Side-chain changes in a minibinder against a bacterial DUF91 domain-containing protein

The target, a bacterial DUF91 domain-containing protein, has this sequence: MSADHIVVTLDSEGNISTYPLKQWLRQHPEENPQGMHPDQNTSHQLRRAMKKQGWGLEIGADEVLIVKPDGTGDTTYADQLVEIRDEQGGETELAKDESSEVTFGLEKDMQASLRLNIDELEEGLEIIDGGAERTTEAGRIDILCKDKNNKLVVIELKAGVATNRVVAQTLAYMAAVADMEKTEARGIIVAGDFSKRVVLAASAVPNLELVLYSIKFSFESIGH

The starting design, a 90-residue minibinder, has this one: MSFRIRRADIFETRDSKGNRYTVEIFLTSNGIAFVNVARKGYEPVLLPVDLPKLDRRLIVRFFIELRRYLSKKVSEDVTNRVVKLARELR

Co-folded model of the target and the binder:
């Protein structure tokens, strides 16, 4: 089982193009390592020689990316990529959605509670969606508010851990509302926890706030 | 107030197996692009890109990061649309 060897190039405008290694070398004879040829040498032999000449390598399980040097001379990039790939060691693919009907009812109950207690999230918030999720071309916003400074506030609630999906939804809603209303919009994501990637992404958006919720149970016996 | 966010681009792309992906690029007023690549039934990939700092090295790094999750064709299409957006904003 041999890995696909792929040459990665950038044109003068920065557009990425990729080519099978041996096809690239047949079409660009001047790029062949000295004394080597795609019809006579294996892809492993060719890439090793190209690496010595300054080409970057990203080695995966099924694929080797061979990045054309652009004259920068920066080899730290290539070394870091190899180290990361070795630690991962696996195929790449999108993770499937994990839908949970267990959290669906909880999330609806939590939204209803948040609507009744919106001031506990932020003092001065006024719900302006008429008591129901606001529909936009980007989808349905959980709660739409106006703050004491008349700024629109998009609120998304997630029972459990907020991931990329919730952030992407919130960004889309903020953009849609700002465009429709021709005014500033900010976002608040309320969740039980946030993945590290979500926290890092949110740090780049000062008008997006992440809020943790906690639940305190009270028990009362009805008796007999 | 200087921070705003807008949807700067939306398009579809397909991998070699014909699977359909919807790509949205959200742009903040300070030049960060959030690139969201979604396939129905799957968790999306969301990656930030600092467009004012987008140079040839960062373009390649972004492409390789996409390749951790997405096919070659999808990763090319997404990367090249981000490059196009960066050029249009200059």
């Amino acid at each position: 089982m041999s890995a696909d060897h792929i040459v990665v190039t950038l044109d003068s405008e920065g557009n990425i193009s990729t080519y099978p290694l041996k096809q690239w070398l047949r079409q660009h004879p001047e790029e062949n390592p000295q004394g080597m040829h795609p019809d006579q040498n294996t892809s492993h032999q060719l890439r090793r020689a190209m690496k010595k000449q300054g080409w970057g390598l990203e080695i995966g399980a099924d694929e080797v990316l061979i990045v054309k040097p652009d004259g920068t001379g920066d080899t730290t990039y290539a070394d870091q990529l190899v180290e990361i790939r070795d630690e991962q060691g696996g195929e790449t693919e999108l993770a499937k959605d994990e839908s949970s009907e267990v959290t669906f009812g909880l999330e609806k109950d939590m939204q209803a509670s948040l609507r009744l207690n919106i001031d506990e999230l932020e003092e001065g918030l006024e719900i302006i969606d008429g008591g129901a999720e606001r529909t936009t071309e980007a989808g349905r916003i959980d709660i739409l508010c106006k703050d004491k400074n008349n700024k629109l506030v998009v609120i998304e609630l997630k029972a459990g851990v907020a991931t990329n999906r919730v952030v992407a939804q919130t960004l889309a809603y903020m953009a849609a509302v700002a465009d429709m209303e021709k005014t500033e919009a900010r976002g608040i994501i309320v969740a039980g926890d946030f993945s590290k990637r979500v926290v890092l992404a949110a740090s780049a958006v000062p008008n997006l706030e992440l809020v943790l919720y906690s639940i305190k149970f009270s028990f009362e016996s009805i008796g007999h | 107030m200087s921070f705003r966010i807008r949807r700067a681009d939306i398009f579809e792309t397909r991998d070699s197996k014909g699977n359909r992906y919807t790509v949205e690029i959200f742009l903040t007023s300070n030049g960060i692009a959030f690139v969201n690549v979604a396939r129905k039934g799957y968790e999306p990939v969301l990656l930030p890109v600092d467009l004012p700092k987008l140079d040839r090295r960062l373009i390649v790094r972004f492409f390789i990061e996409l390749r951790r999750y997405l096919s070659k064709k999808v990763s090319e299409d997404v990367t090249n649309r981000v490059v196009k957006l960066a050029r249009e904003l200059r």

The site has two main parts. The binder's two helices lie against target strands that carry Val8, Leu10, Ile16 and Thr18. Its sheet covers a largely hydrophobic helical surface around target Ala168, Leu171 and Ala204, while a binder loop runs alongside target residues Leu94 to Asp97.

All structures and binding changes here come from computer prediction, with nothing measured in the lab. Each step makes one mutation in the incumbent, the best design so far, and is judged against it. Mutated residues always belong to the binder, and the partners they touch to the target.

We begin with Lys72 to Glu, in the second helix, where the lysine rests against target Thr18. In the model, the mutation appears to be about neutral. Glutamate keeps that contact and adds a hydrogen bond to the threonine, but binder Arg56 loses a hydrogen bond and a salt bridge elsewhere. The gain and losses may cancel, and the starting design remains the incumbent.

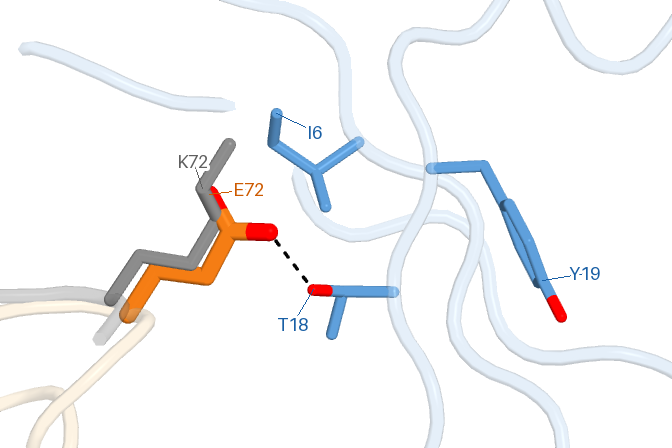
Lys72 to Glu near target Ile6, Thr18 and Tyr19, with the old side chain gray, the new one orange and target residues blue. In every panel, a dashed line is a polar contact in that particular model; some don't hold up in repeat predictions, and the text doesn't count them.

Next comes Ile59 to Met, in the first helix, where isoleucine packs against target Leu10, Gly14 and Ile16. Here is what this does to the binder: it lowers predicted affinity. Methionine only grazes Gly14 and Ile16 and leaves Leu10. A flexible, unbranched chain probably fills this spot less well than compact isoleucine, which stays.

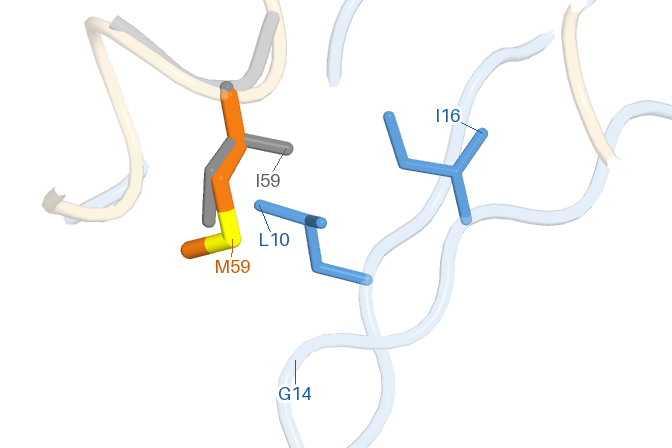
Ile59 to Met, with target Leu10, Gly14 and Ile16.

Glu76 to Leu changes a second-helix residue that hydrogen-bonds to target Thr18. What it does to predicted binding is strengthen it. Leucine gives up the hydrogen bond and settles against Ile16 and Ser17. Covering the nonpolar Ile16 is plausibly worth more than a polar contact that must compete with water. This variant becomes the incumbent.

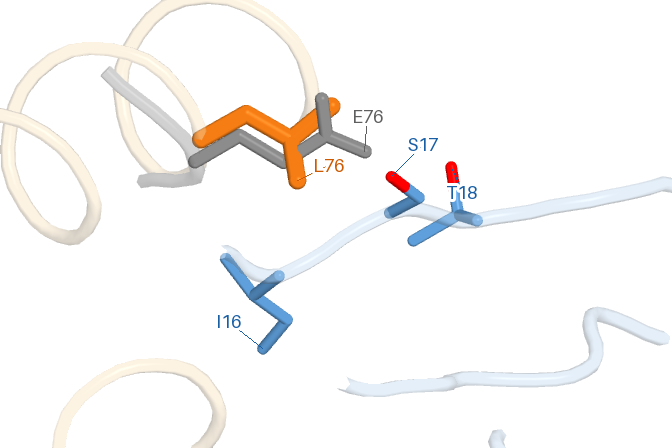
Glu76 to Leu, with target Ile16, Ser17 and Thr18.

Val60 to Leu enlarges a first-helix side chain that sits against target Leu10 and Val67. In this variant, modelled recognition of the target is poorer. Leucine keeps both partners and also reaches Tyr77, while binder Arg56 loses its hydrogen bond to the backbone of target Leu10. The extra bulk may nudge the helix out of place, so more contact need not mean a better fit. Valine stays.

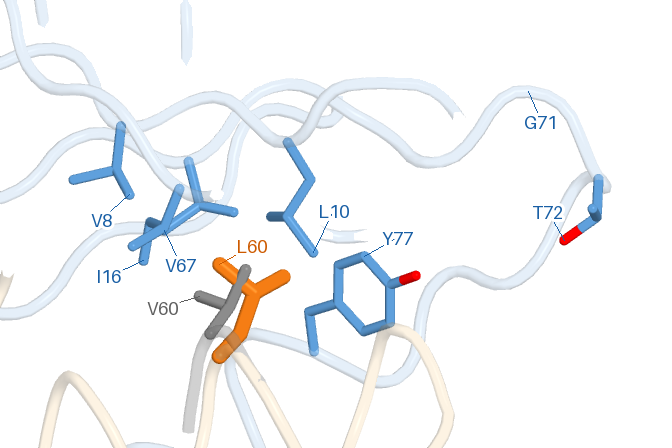
Val60 to Leu among target residues including Leu10, Val67 and Tyr77.

Asn80 to Ser shortens a second-helix residue that touches target Asn15 and hydrogen-bonds to the backbone of Ile16. If you make this mutation, predicted binding goes down sharply. Serine makes no lasting contact with the target. Asparagine's amide suits the exposed backbone of a strand, and serine is probably too short to stand in for it. The mutation is dropped.

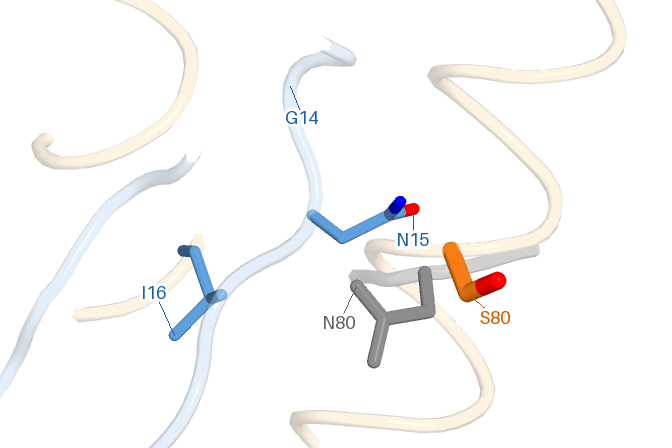
Asn80 to Ser, with target Gly14, Asn15 and Ile16.

Ile59 to His returns to the isoleucine that, in the incumbent, touches target Leu10 and Gly14. Carrying histidine, the binder is expected to attach less firmly. The ring keeps both contacts and even hydrogen-bonds to the Gly14 backbone, though binder Arg56 again loses its bond to target Leu10. Taken with the methionine result, this suggests that the spot prefers isoleucine's branched, nonpolar shape, and isoleucine is retained.

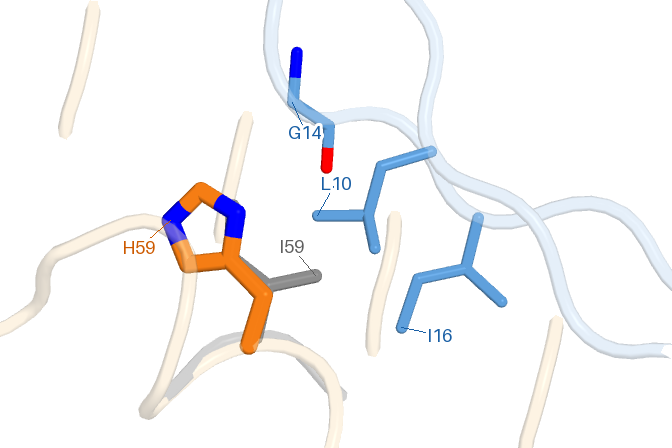
Ile59 to His, with target Leu10, Gly14 and Ile16.

Val49 to Pro falls in the binder's fourth strand, at a residue with no consistent target contact. By the prediction, it appears to compromise binding severely. Proline makes no steady contact either, but the binder shifts on the target: its Ile5 and Phe26 leave target Leu171, and its Gly41 loses a backbone bond to target Asp97. Proline lacks an amide hydrogen and restricts the backbone, so it may distort the strand that positions these contacts. The incumbent stands.

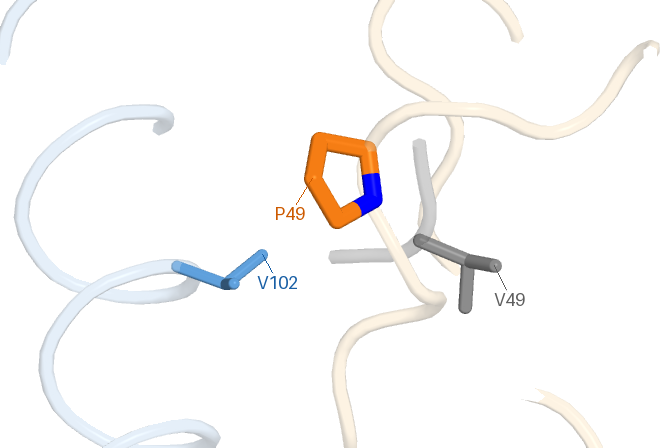
Val49 to Pro, with the old binder laid onto the new pose and target Val102 drawn.

Arg68 to Trp alters a first-helix residue that forms a salt bridge with target Glu58 and lies against Val82 and the similarly charged Arg85. The computed effect on this binder is to raise its affinity. Tryptophan packs against Arg85, Gly90 and Thr92 and hydrogen-bonds to the Glu91 backbone. Near the start of the helix, binder Asp55 and Arg57 also gain bonds to the target's backbone. Removing the charge repulsion and offering Arg85 a broad aromatic surface probably outweighs the lost salt bridge. This design, with Leu76 and Trp68, is the new incumbent.

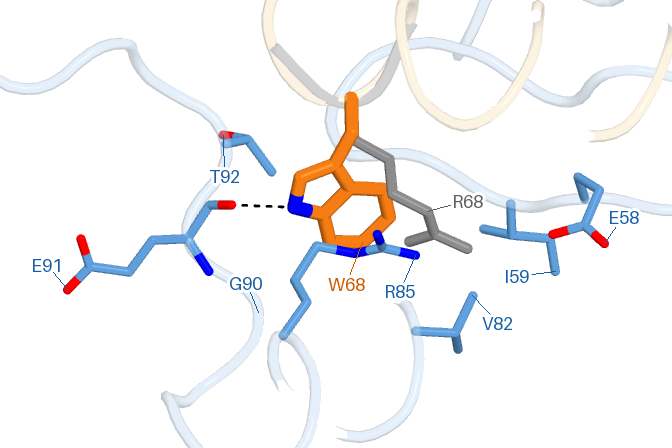
Arg68 to Trp among target residues including Glu58, Arg85, Gly90, Glu91 and Thr92.

Glu43 to Lys reverses a charge in the binder loop. The glutamate pairs backbone to backbone with target Ala95, hydrogen-bonds to Thr163 and sits close to the negative Asp97. What the reversal does to modelled binding is weaken it greatly. Lysine keeps the Ala95 pairing and touches Asp97, but forms no salt bridge and loses the Thr163 bond. That bond, and perhaps the nearby positive charge of target Arg165, seems to matter more than relieving repulsion. Glutamate stays.

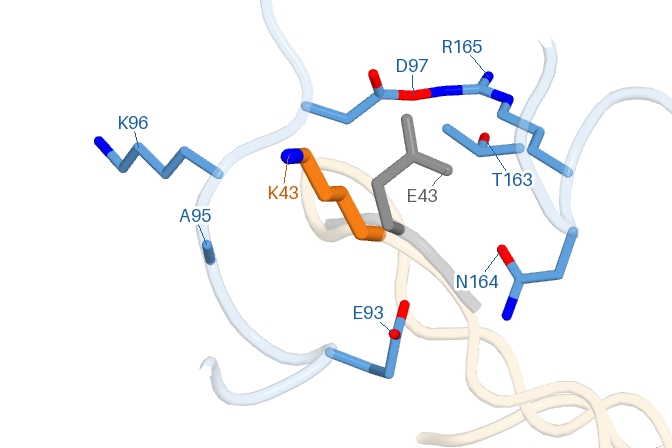
Glu43 to Lys among target residues including Ala95, Asp97, Thr163 and Arg165.

Pro44 to Lys moves one place along the loop. The proline nestles against target Asn164 and Arg165, with a backbone hydrogen bond to Asn164. In the lysine variant, predicted recognition is far poorer. Lysine merely brushes Leu94 and Asn164, and binder Gly41 and Tyr42 lose their backbone bonds to the target. Proline's ring likely holds the loop in the shape these bonds require, and it is kept.

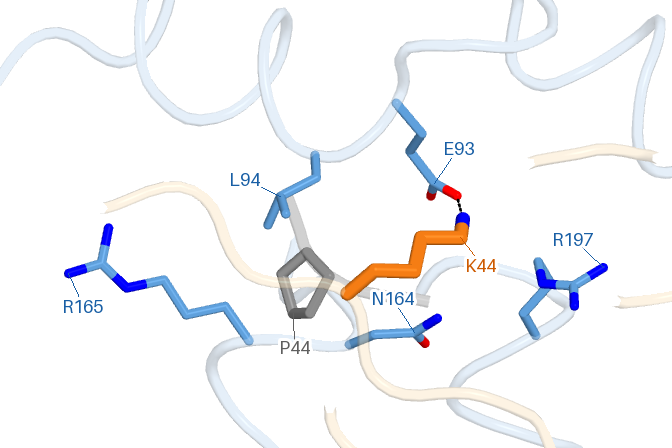
Pro44 to Lys among target residues including Leu94, Asn164 and Arg165.

Tyr42 to His swaps one ring for another in the same loop. Tyrosine lies on target Leu94 and Lys96, and its backbone bonds to Arg165. With this mutation, computed binding goes down steeply. Histidine keeps all these contacts and adds Ala95, so the local contacts do not explain the drop. Its smaller, more polar ring may cover the surface less well. The incumbent is unchanged.

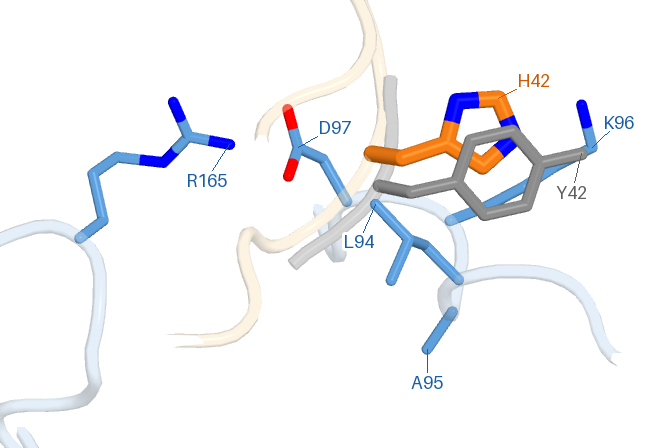
Tyr42 to His among target residues including Leu94, Ala95, Lys96 and Arg165.

Tyr69 to Asn concerns the end of the first helix, where tyrosine hydrogen-bonds to target Arg197. Carrying asparagine, the binder is predicted to hold on much less firmly. The new side chain has no stable target partner. Although it can form hydrogen bonds, it presumably lacks the reach and bulk of tyrosine, which remains.

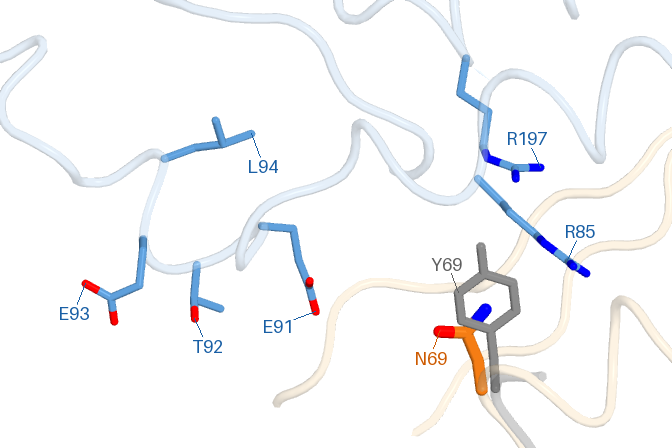
Tyr69 to Asn among target residues including Arg85, Leu94 and Arg197.

Gly41 to Gln adds a side chain to a loop residue whose backbone pairs with that of target Asp97. In the prediction, it appears to make little difference. The pairing survives, and glutamine finds no further partner. A contact made by the backbone can evidently tolerate this side chain, but with no clear gain the incumbent keeps glycine.

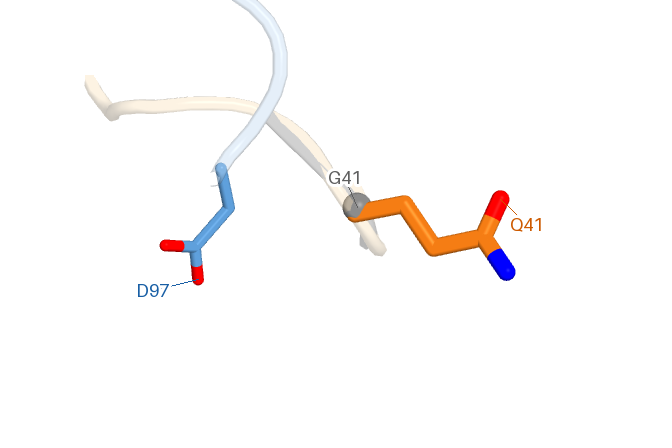
Gly41 to Gln, with target Asp97.

Leu46 to Val trims a fourth-strand residue that packs against target Asn164 and Val167. Here the modelled result is much lower affinity. Valine loses both partners and touches Ala168 instead, while binder Asn36 loses its own contact with that alanine. Leucine's extra length seems necessary to fit this target helix, so the mutation is discarded.

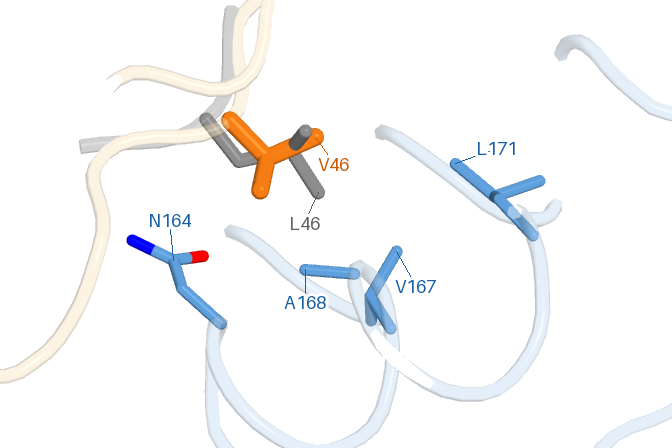
Leu46 to Val, with target Asn164, Val167, Ala168 and Leu171.

Leu47 to Glu puts a charge on the neighboring strand residue, which only skims target Leu81 and Arg197. What this does to predicted binding is leave it about as it is. Glutamate forms a salt bridge with Arg197, but binder Tyr69 loses its hydrogen bond to the same arginine. One interaction may simply replace the other, and the incumbent is retained.

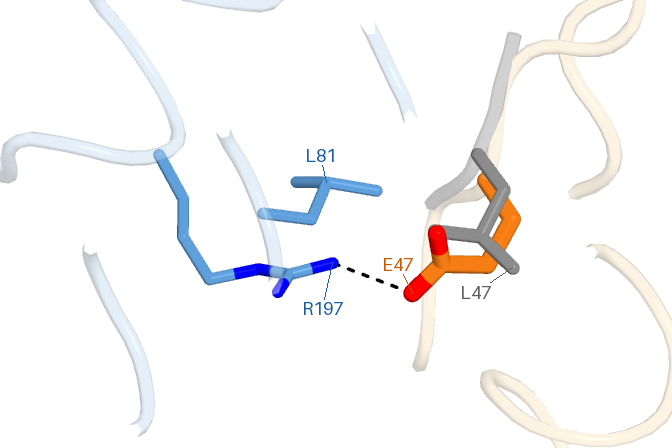
Leu47 to Glu, with target Leu81 and Arg197.

Pro44 to Phe revisits the loop proline that rests on target Asn164 and Arg165. In this variant, recognition is computed to be far poorer. Phenylalanine leaves both residues for Leu94, and the backbone bond between binder Gly41 and target Asp97 is lost, as it is with lysine. A similar result from two such different side chains points to proline's shape and rigidity. Proline stays.

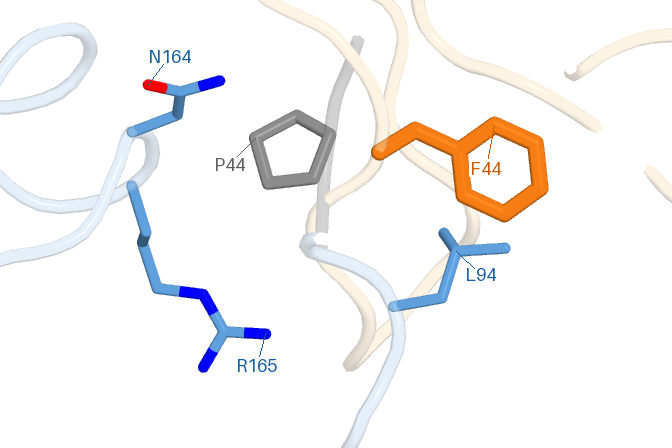
Pro44 to Phe, with target Leu94, Asn164 and Arg165.

Val83 to Ala shrinks a second-helix residue that lies against target Gly14. If you make this change, expected binding falls a long way. Alanine hardly reaches the glycine, and binder Ile59 loses contact with it too. Because glycine has no side chain, the binder probably has to supply the bulk that closes the gap. Valine is kept.

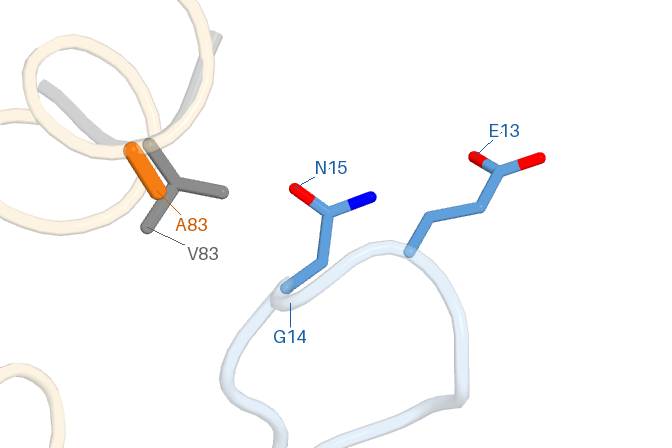
Val83 to Ala, with target Glu13, Gly14 and Asn15.

The best design overall carries Glu76 to Leu and Arg68 to Trp. It is predicted to bind far better than the starting design, with a confidently modelled interface. Its sequence is: MSFRIRRADIFETRDSKGNRYTVEIFLTSNGIAFVNVARKGYEPVLLPVDLPKLDRRLIVRFFIELRWYLSKKVSLDVTNRVVKLARELR

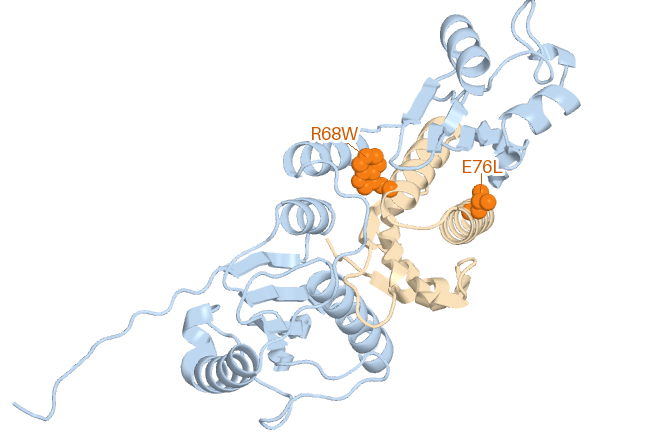
The final complex, with the target pale blue, the binder pale orange and the side chains that differ from the start as orange spheres.

Along the target's strands, from Leu10 to Thr18, the predictions favor closely fitted nonpolar side chains on the binder: isoleucine at 59, valine at 60 and 83, and leucine at 76. They also favor asparagine at binder position 80, bonding to the target's backbone. Near target Arg85 they prefer tryptophan to a second positive charge at binder position 68, and toward target Arg197 they prefer tyrosine's long reach at 69.

Across the rest of the site, they favor keeping binder Tyr42, Glu43 and Pro44, which tie the loop to the target around Ala95 and Asn164, and binder Leu46 against target Val167. Binder Ile5, Phe26 and Phe34 cover target Leu171, though no step tests them directly. Binder positions 41, 47 and 72 each tolerate the one substitution tried. The predictions argue against shortening side chains that just reach the target, enlarging Val60, reversing the charge at 43, replacing Pro44 or putting proline into the strand at 49. A new hydrogen bond or salt bridge does not by itself guarantee better predicted binding.